The target is a polyketide cyclase from Bacteroidales.

Target sequence: MPKIESRVGKINASEEKIFTFLSDFNNFRNLIPEDRVKDWESTEDTCSFSVEGLGRFGLRIIEKEPNKLIKITSDDKTPVSFLLWTQIKEVEENDSRLMITVDVNVNPFMAVMIKNPLQTFVDTLIDQAEKLTF

Starting binder: MSEKERELFDLVRANARAPDPEIYARALDLAEELYGGLDDDAEFEAALEVVFPDDPEMKREARRVWAIIMEFTRILKGQ

A model of the two together, with the target as the first chain:
């Protein structure tokens, strides 16, 4: 399907701090809502977890451009195939912009059906990123 | 079924057999015109029954993808 781009978020941190945090899945362990997400396992470049009723999810970082881009893909056991990438740009000292893009591998019927909720999903990711302290 | 709906089904079937970016794009434009944007579970279920009335496997796959997006969004929002 056509990629879905989030709104551009504003983060009061350097691009280096943002990239360092977001490029290591181990940094997400304390952000995981344990009542909803079970059996979290991670390395720097991978994570896996379960969500009740939905199954097991595995993610892998497949591209890193220092301080600029992190690209993630789903593993072959994840119920949906997708690419997700984060772009970072520092515009002034400790003042950065963040955008998230997602590309889900679905047929055109599904693409139309999920377009709006997928847009909400990526914008919600930005909402949560803006609340983080890096 | 309308003529546009028949064309859409034919395009989706053709693309499934032999993936083609131009066929995909035409199918997407036509699906957007016919079914538009969906914002909640009730709209999704109604659209699903219109599009796949006799295909339980496709409905199951569609429900799975929809549920994943909706649940992860709820988790992110703390809902």
């Amino acid at each position: 399907m056509p990629k879905i781009e989030s709104r551009v978020g504003k983060i009061n941190a350097s691009e280096e701090k943002i990239f360092t945090f977001l490029s290591d899945f181990n940094n997400f362990r304390n952000l995981i809502p344990e009542d909803r997400v079970k059996d979290w396992e991670s390395t720097e470049d991978t994570c896996s977890f379960s969500v009740e009723g939905l199954g097991r999810f595995g993610l892998r970082i497949i591209e890193k451009e220092p301080n600029k881009l992190i690209k993630i893909t789903s593993d072959d056991k994840t119920p949906v195939s997708f690419l997700l990438w984060t772009q970072i740009k520092e515009v002034e000292e400790n003042d950065s912009r963040l955008m998230i893009t997602v590309d889900v591998n679905v047929n055109p019927f599904m693409a139309v059906m999920i377009k709006n909720p997928l847009q909400t999903f990526v914008d919600t990711l930005i909402d949560q990123a803006e609340k983080l302290t890096f | 079924m309308s003529e546009k709906e028949r064309e859409l089904f034919d395009l989706v079937r053709a693309n499934a057999r032999a993936p083609d970016p131009e066929i995909y794009a035409r199918a997407l434009d036509l699906a957007e015109e016919l079914y538009g944007g969906l914002d909640d579970d009730a709209e999704f279920e109604a659209a699903l029954e219109v599009v796949f009335p006799d295909d339980p496997e496709m409905k199951r796959e569609a429900r799975r993808v929809w549920a994943i997006i909706m649940e992860f969004t709820r988790i992110l929002k703390g809902q």

All the structures and binding outcomes here come from computation, and none has been measured.

## Trimming position 69

What does I69V do to the starting binder, whose fourth helix sets I69 against target residues I114, P117 and L118?

The modelled interaction gets stronger, and this becomes the working design. Valine keeps all three partners. Binder residues Y35, F44 and A47 gain contacts with the target's M113, M110 and F109, respectively, while binder I75 and L76 lose some packing. A smaller hydrophobic side chain may let the binder settle differently against the target helix.

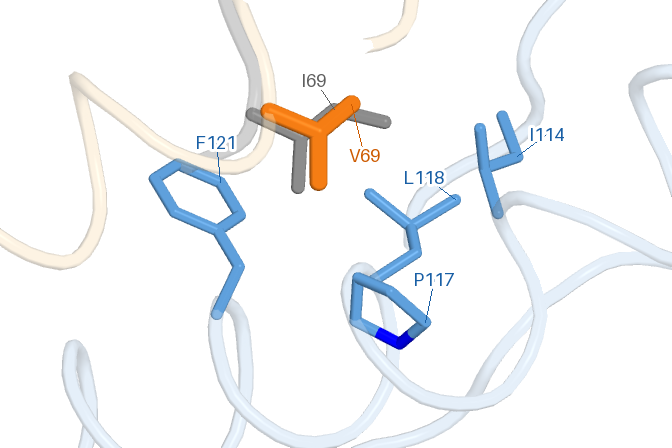
I69V beside target I114, P117, L118 and F121, with the old side chain gray, the new one orange and the target blue. Only one of the repeated predictions is pictured each time, with dashes for its possible hydrogen bonds; a bond that most other predictions lack is treated as absent in the text.

## Two changes in helix 2

Binder L28 touches target P2, P108 and V112, and binder E32 forms a salt bridge with target K115. How do L28S and E32K fare together?

They are predicted to impair binding and are dropped. Serine only grazes P108 and V112, and lysine rests against V112 without the salt bridge. Lost hydrophobic contact and a positive charge near K115 are both plausible causes.

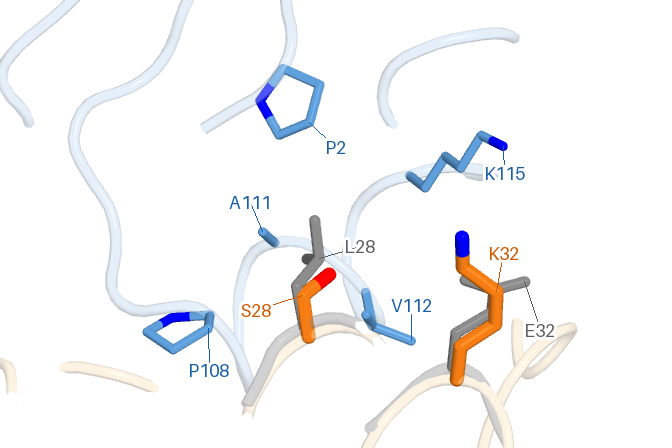
L28S and E32K with target P2, P108, V112 and K115.

## Leucine at 72

The ring of binder F72 sits among target F49, V51, F57 and F121. What happens with F72L?

Predicted binding stays about level, so F72 remains. Leucine keeps F57 and F121 and trades the other two for target L54, while binder T73 also reaches F121. This hydrophobic patch seems to accept an aliphatic side chain too.

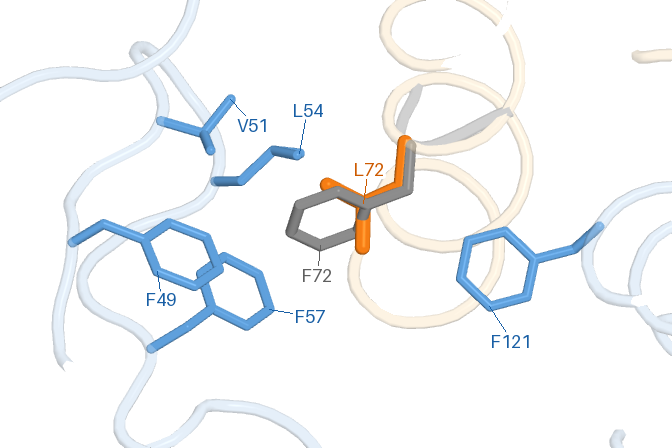
F72L among target F49, V51, L54, F57 and F121.

## Positions 27, 36 and 79

Binder A27 touches target P108, binder G36 skims target V112, and the backbone of binder Q79 hydrogen-bonds to target R36. What comes of A27M, G36L and Q79Y?

The modelled interaction gets weaker, and none is kept. M27 and L36 find no new partners, and Y79 loses the bond to R36. Elsewhere, binder V12 leaves target N107 and P108, and binder Y24 loses its hydrogen bond to the backbone of target M1. The extra bulk may shift the fit, but no single mutation can be blamed.

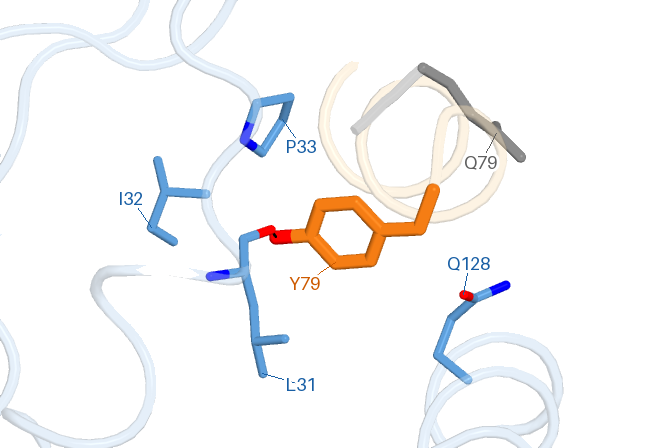
Q79Y near target L31, I32, P33 and Q128, with the old binder overlaid on the new pose.

## A ring at 70

Binder M70 lies against target P117. Does M70F make a difference?

Hardly any is predicted, and methionine stays. Phenylalanine meets the same proline and nothing more, which may be why the ring brings no advantage.

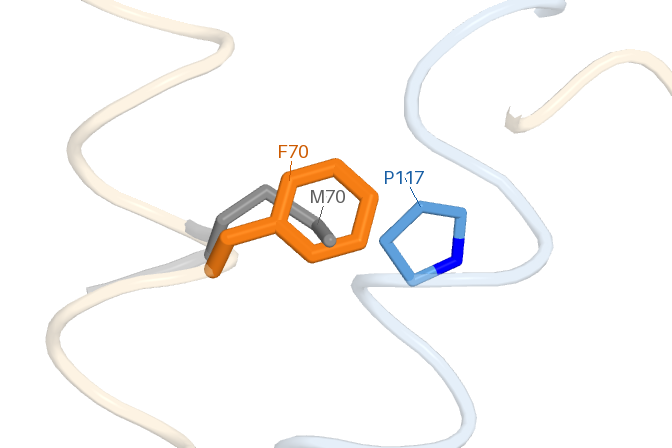
M70F beside target P117.

## Positions 12, 27 and 37

Binder V12 contacts target N107 and P108, binder A27 also meets P108, and binder G37 brushes target N116. What follows from V12F, A27L and G37D?

The modelled interaction is about as strong as before, and the working design stands. F12 and L27 both meet target F109, as do binder Y24, L28 and A31, while D37 only skims N116. Y24 loses its hydrogen bonds to the backbone of target M1 and V106. New hydrophobic packing may offset that loss.

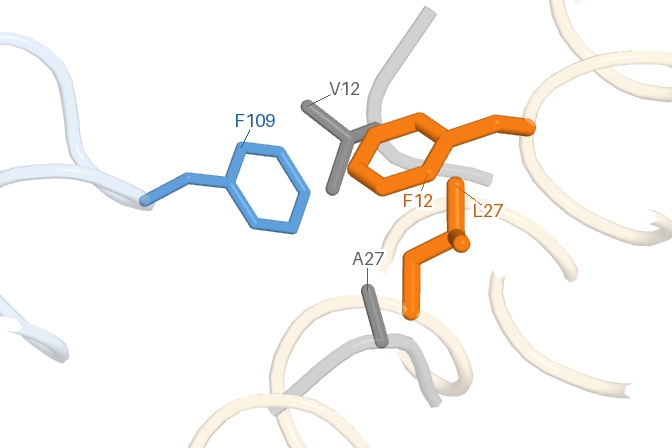
V12F and A27L around target F109, with the old binder overlaid on the new pose.

## Asparagine in the loop

What about G37N alone, replacing the binder glycine that lightly touches target N116?

Predicted binding holds steady, and G37 is retained. Asparagine could form hydrogen bonds, but it finds no lasting partner on the target, suggesting that this loop position contributes little.

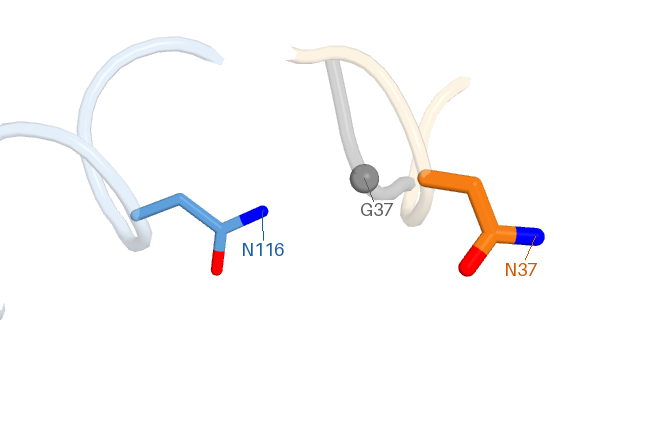
G37N near target N116.

## Positions 15, 32 and 76

Binder N15 has no regular target partner, and binder E32 pairs with target K115. Binder L76 nestles against target F121, T124 and L125, with its backbone hydrogen-bonded to Q128. How do N15V, E32W and L76H play out?

The modelled interaction gets much weaker, so all three are discarded. V15 reaches target P108, and W32 lies against target V112 and K115 without a salt bridge. H76 keeps leucine's partners, but puts a polar ring on a largely hydrophobic surface. That mismatch or the missing charge pair could be responsible, and binder Y24 also loses its bond to target M1.

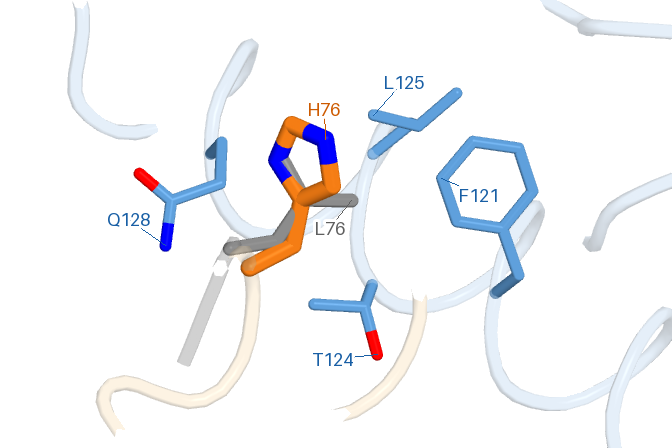
L76H with target F121, T124, L125 and Q128.

## Three hydrophobic swaps

Binder L28 meets target P2, P108 and V112, binder M70 meets P117, and binder F72 meets F49, V51, F57 and F121. What is the effect of L28I, M70I and F72L?

There is little change in predicted binding, and the working design is kept. On the target, I28 holds only P108, I70 keeps P117, and L72 touches L54 and F121. These positions appear to tolerate some reshaping among hydrophobic side chains.

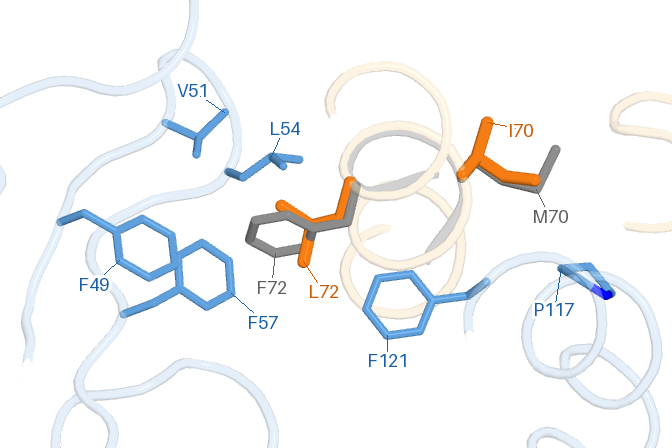
F72L and M70I with target F49, V51, L54, F57, P117 and F121.

## Serine at 58

Binder M58 makes only glancing contact with target N107. Does M58S matter?

It is predicted to impair binding, so M58 stays. Serine has no consistent target contact, but so small a change hardly explains the result. Methionine may help support the binder's fourth helix, since serine is a poorer helix former.

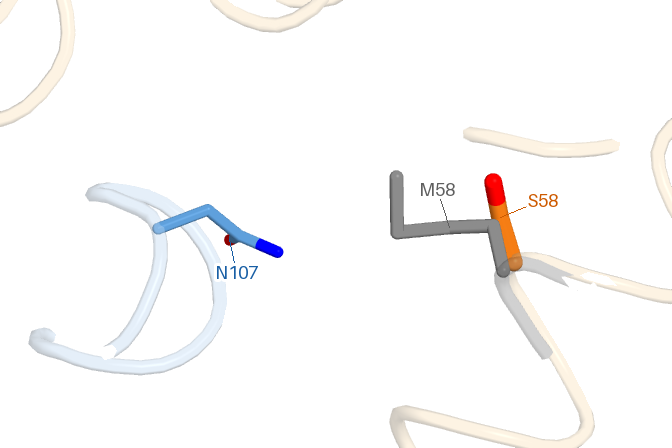
M58S near target N107.

## Polar residues at 47 and 69

Binder A47 sits against target F109 and M113, and binder V69 against target I114, P117 and L118. What do A47D and V69T bring?

They make the modelled interaction far weaker and are rejected. D47 retains just a faint contact with M113, and T69 keeps only P117. Burying a charge or hydroxyl against hydrophobic side chains is costly, which probably explains the drop, though the two effects cannot be separated.

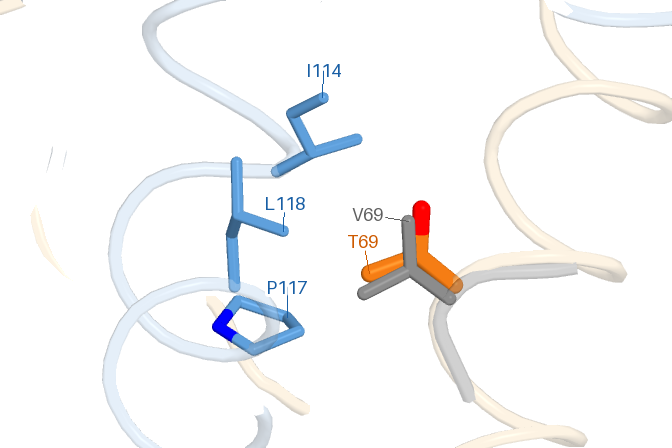
V69T with target I114, P117 and L118.

## Arginine at 66

Binder W66 leans on target M113 and P117. How does W66R compare?

The two come out about even in predicted binding, and tryptophan stays. Arginine merely brushes target M110, M113 and I114, while binder V65 and I75 pick up target V80 and P33. The large ring appears dispensable.

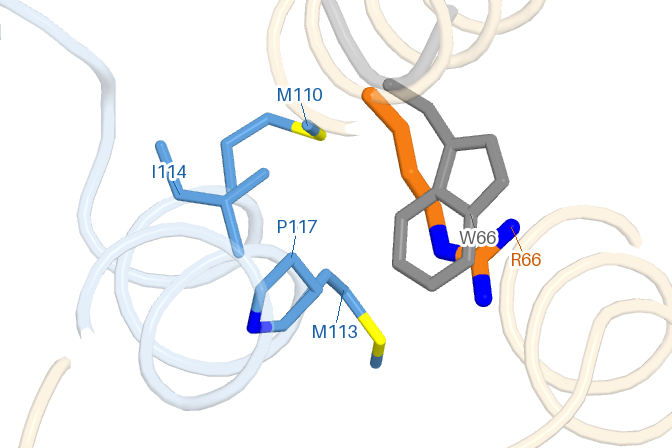
W66R beside target M110, M113, I114 and P117.

## Reversing the charge at 77

What happens when K77E replaces the binder lysine resting on target T124?

The modelled interaction scarcely changes in strength, and K77 remains. Glutamate grazes target T120 and T124, and binder Q79 exchanges its bond to target R36 for contact with P33. Those threonines are uncharged, which may explain the indifference.

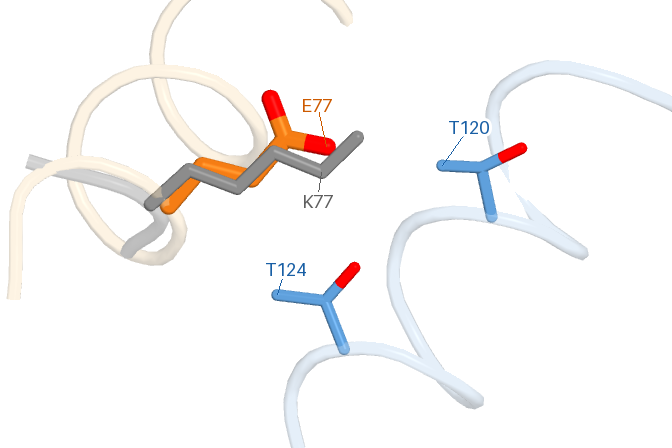
K77E near target T120 and T124.

## Positions 3, 38 and 70

Binder E3 has no stable target contact, while binder L38 and M70 touch target M113 and P117, respectively. Where do E3P, L38I and M70Q lead?

Together they are predicted to improve binding, and all three enter the working design. P3 stays off the interface, I38 keeps M113, and Q70 only brushes P117. These contacts do not explain the gain or show which mutation provides it.

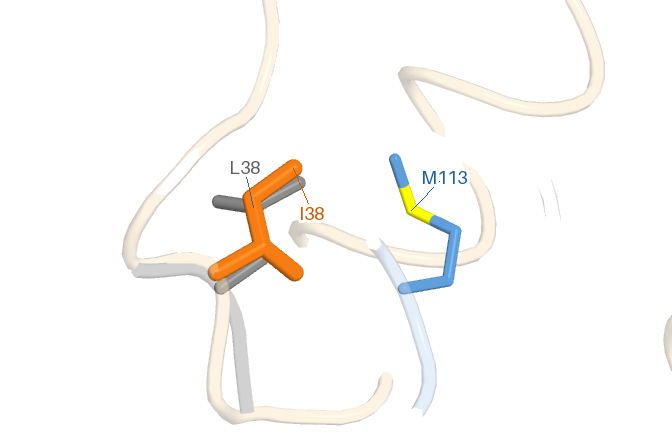
L38I beside target M113.

## Two changes in helix 1

Neither E5 nor F9 of the binder consistently touches the target. Do E5D and F9Y have any effect?

The modelled interaction gets stronger, and both are carried forward. Neither new residue engages the target, and binder Y35 loses a contact with target F109. The interface offers no explanation, though an effect on the binder's own fold is possible.

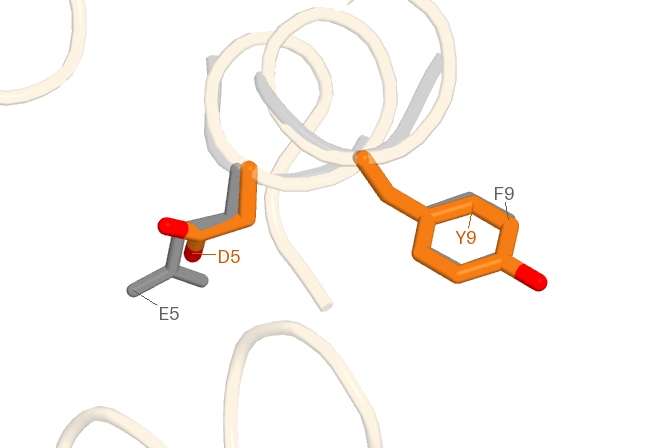
E5D and F9Y, with no target residue close enough to be drawn.

## Arginine at 77

Binder K77 still lies against target T124. What does K77R do?

It leaves predicted binding much as it was and is not adopted. Arginine adds a hydrogen bond to T124, which perhaps only replaces one with water. As with glutamate, the position seems to have little preference.

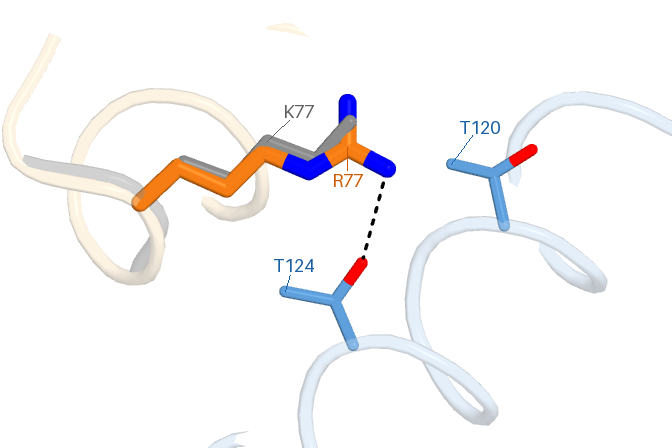
K77R with target T120 and T124.

## Reversing the charge at 64

Binder R64 touches target P79. How is R64E received?

The modelled interaction is essentially unchanged, and R64 stays. Glutamate meets the same proline, so the contact probably depends more on the side chain's carbon stem than on its charge.

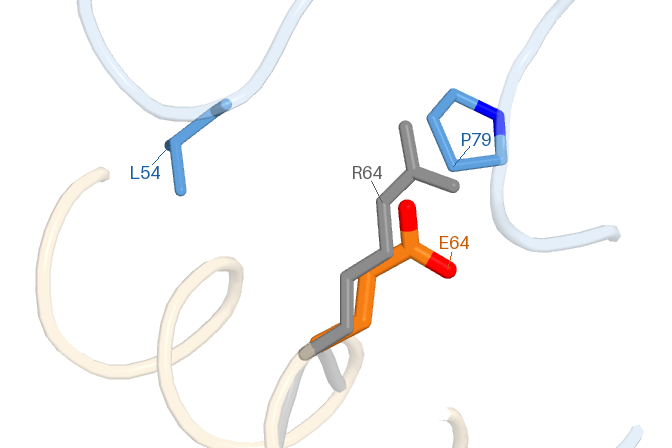
R64E near target L54 and P79.

## Replacing two alanines

Binder A18 has no persistent target partner, and binder A67 just skims target L54. What results from A18R and A67G?

Predicted binding is about the same, and both alanines remain. R18 does not engage the target, and G67 stays at the fringe of L54. Both positions seem peripheral.

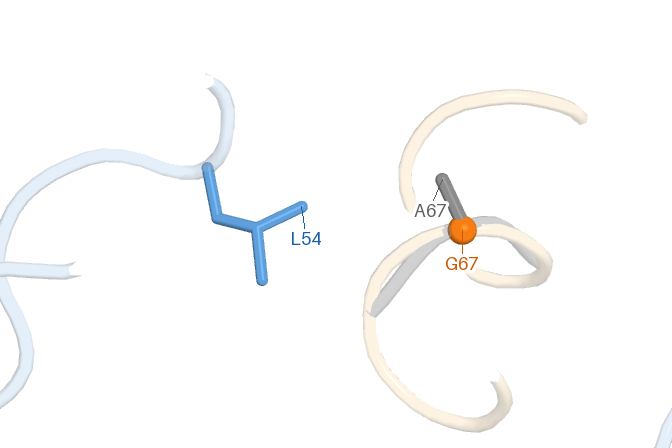
A67G near target L54.

## Revisiting position 38

Binder I38 contacts target M113. What if I38L restores the original leucine?

The modelled interaction holds level, so I38 is kept. Leucine reaches M113 too, and either isomer seems to serve. This hints that the earlier three-mutation gain came from E3P, M70Q or both, although the binder has changed since.

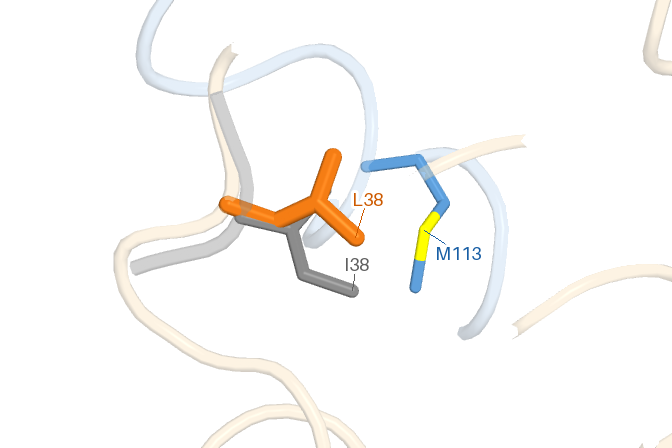
I38L beside target M113.

## What this target wants

The best design carries E3P, E5D, F9Y, L38I, I69V and M70Q. Its interface is confidently modelled, and it is predicted to bind far better than the start.

Final sequence: MSPKDRELYDLVRANARAPDPEIYARALDLAEELYGGIDDDAEFEAALEVVFPDDPEMKREARRVWAIVQEFTRILKGQ

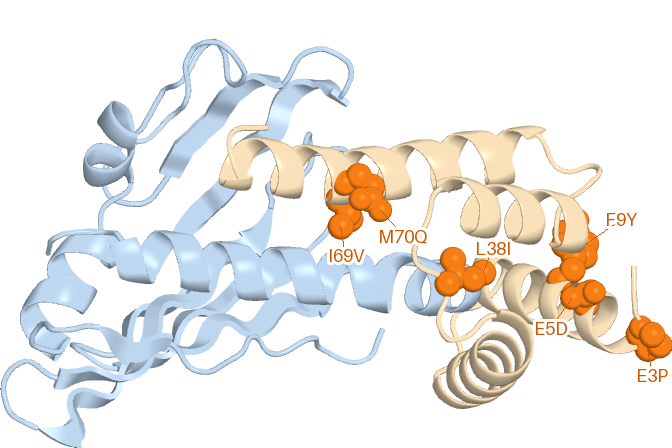
The final complex, with the target pale blue, the binder pale orange and the side chains that differ from the start as orange spheres.

The predictions favor a broad hydrophobic interface. Along the binder's fourth helix, I68, F72, I75 and L76 cover a target surface that includes V51, L54, F57, F121 and L125. Position 72 accepts phenylalanine or leucine. At position 69, facing target P117 and L118, valine is favored over isoleucine, the only gain traced to a single mutation. Binder Y35, I38, F44, A47, L48, V51 and F52 supply hydrophobic contacts around target F109, M110 and M113, while binder V12, Y24, A27 and L28 surround target P108.

Polar contacts complete the modelled interface: binder E32 and E71 pair with target K115 and R36, and binder Y24 hydrogen-bonds to the target backbone. Binder positions 37, 64, 66, 70 and 77 tolerate the replacements tried.

The predictions argue against serine in place of binder M58. They also disfavor designs that put polar residues at binder positions 28, 47, 69 or 76, or give up the E32 salt bridge, though those mutations appear only in combinations. Overall, they favor keeping those four positions hydrophobic, with compact side chains at 47 and 69, and an acidic residue opposite target K115.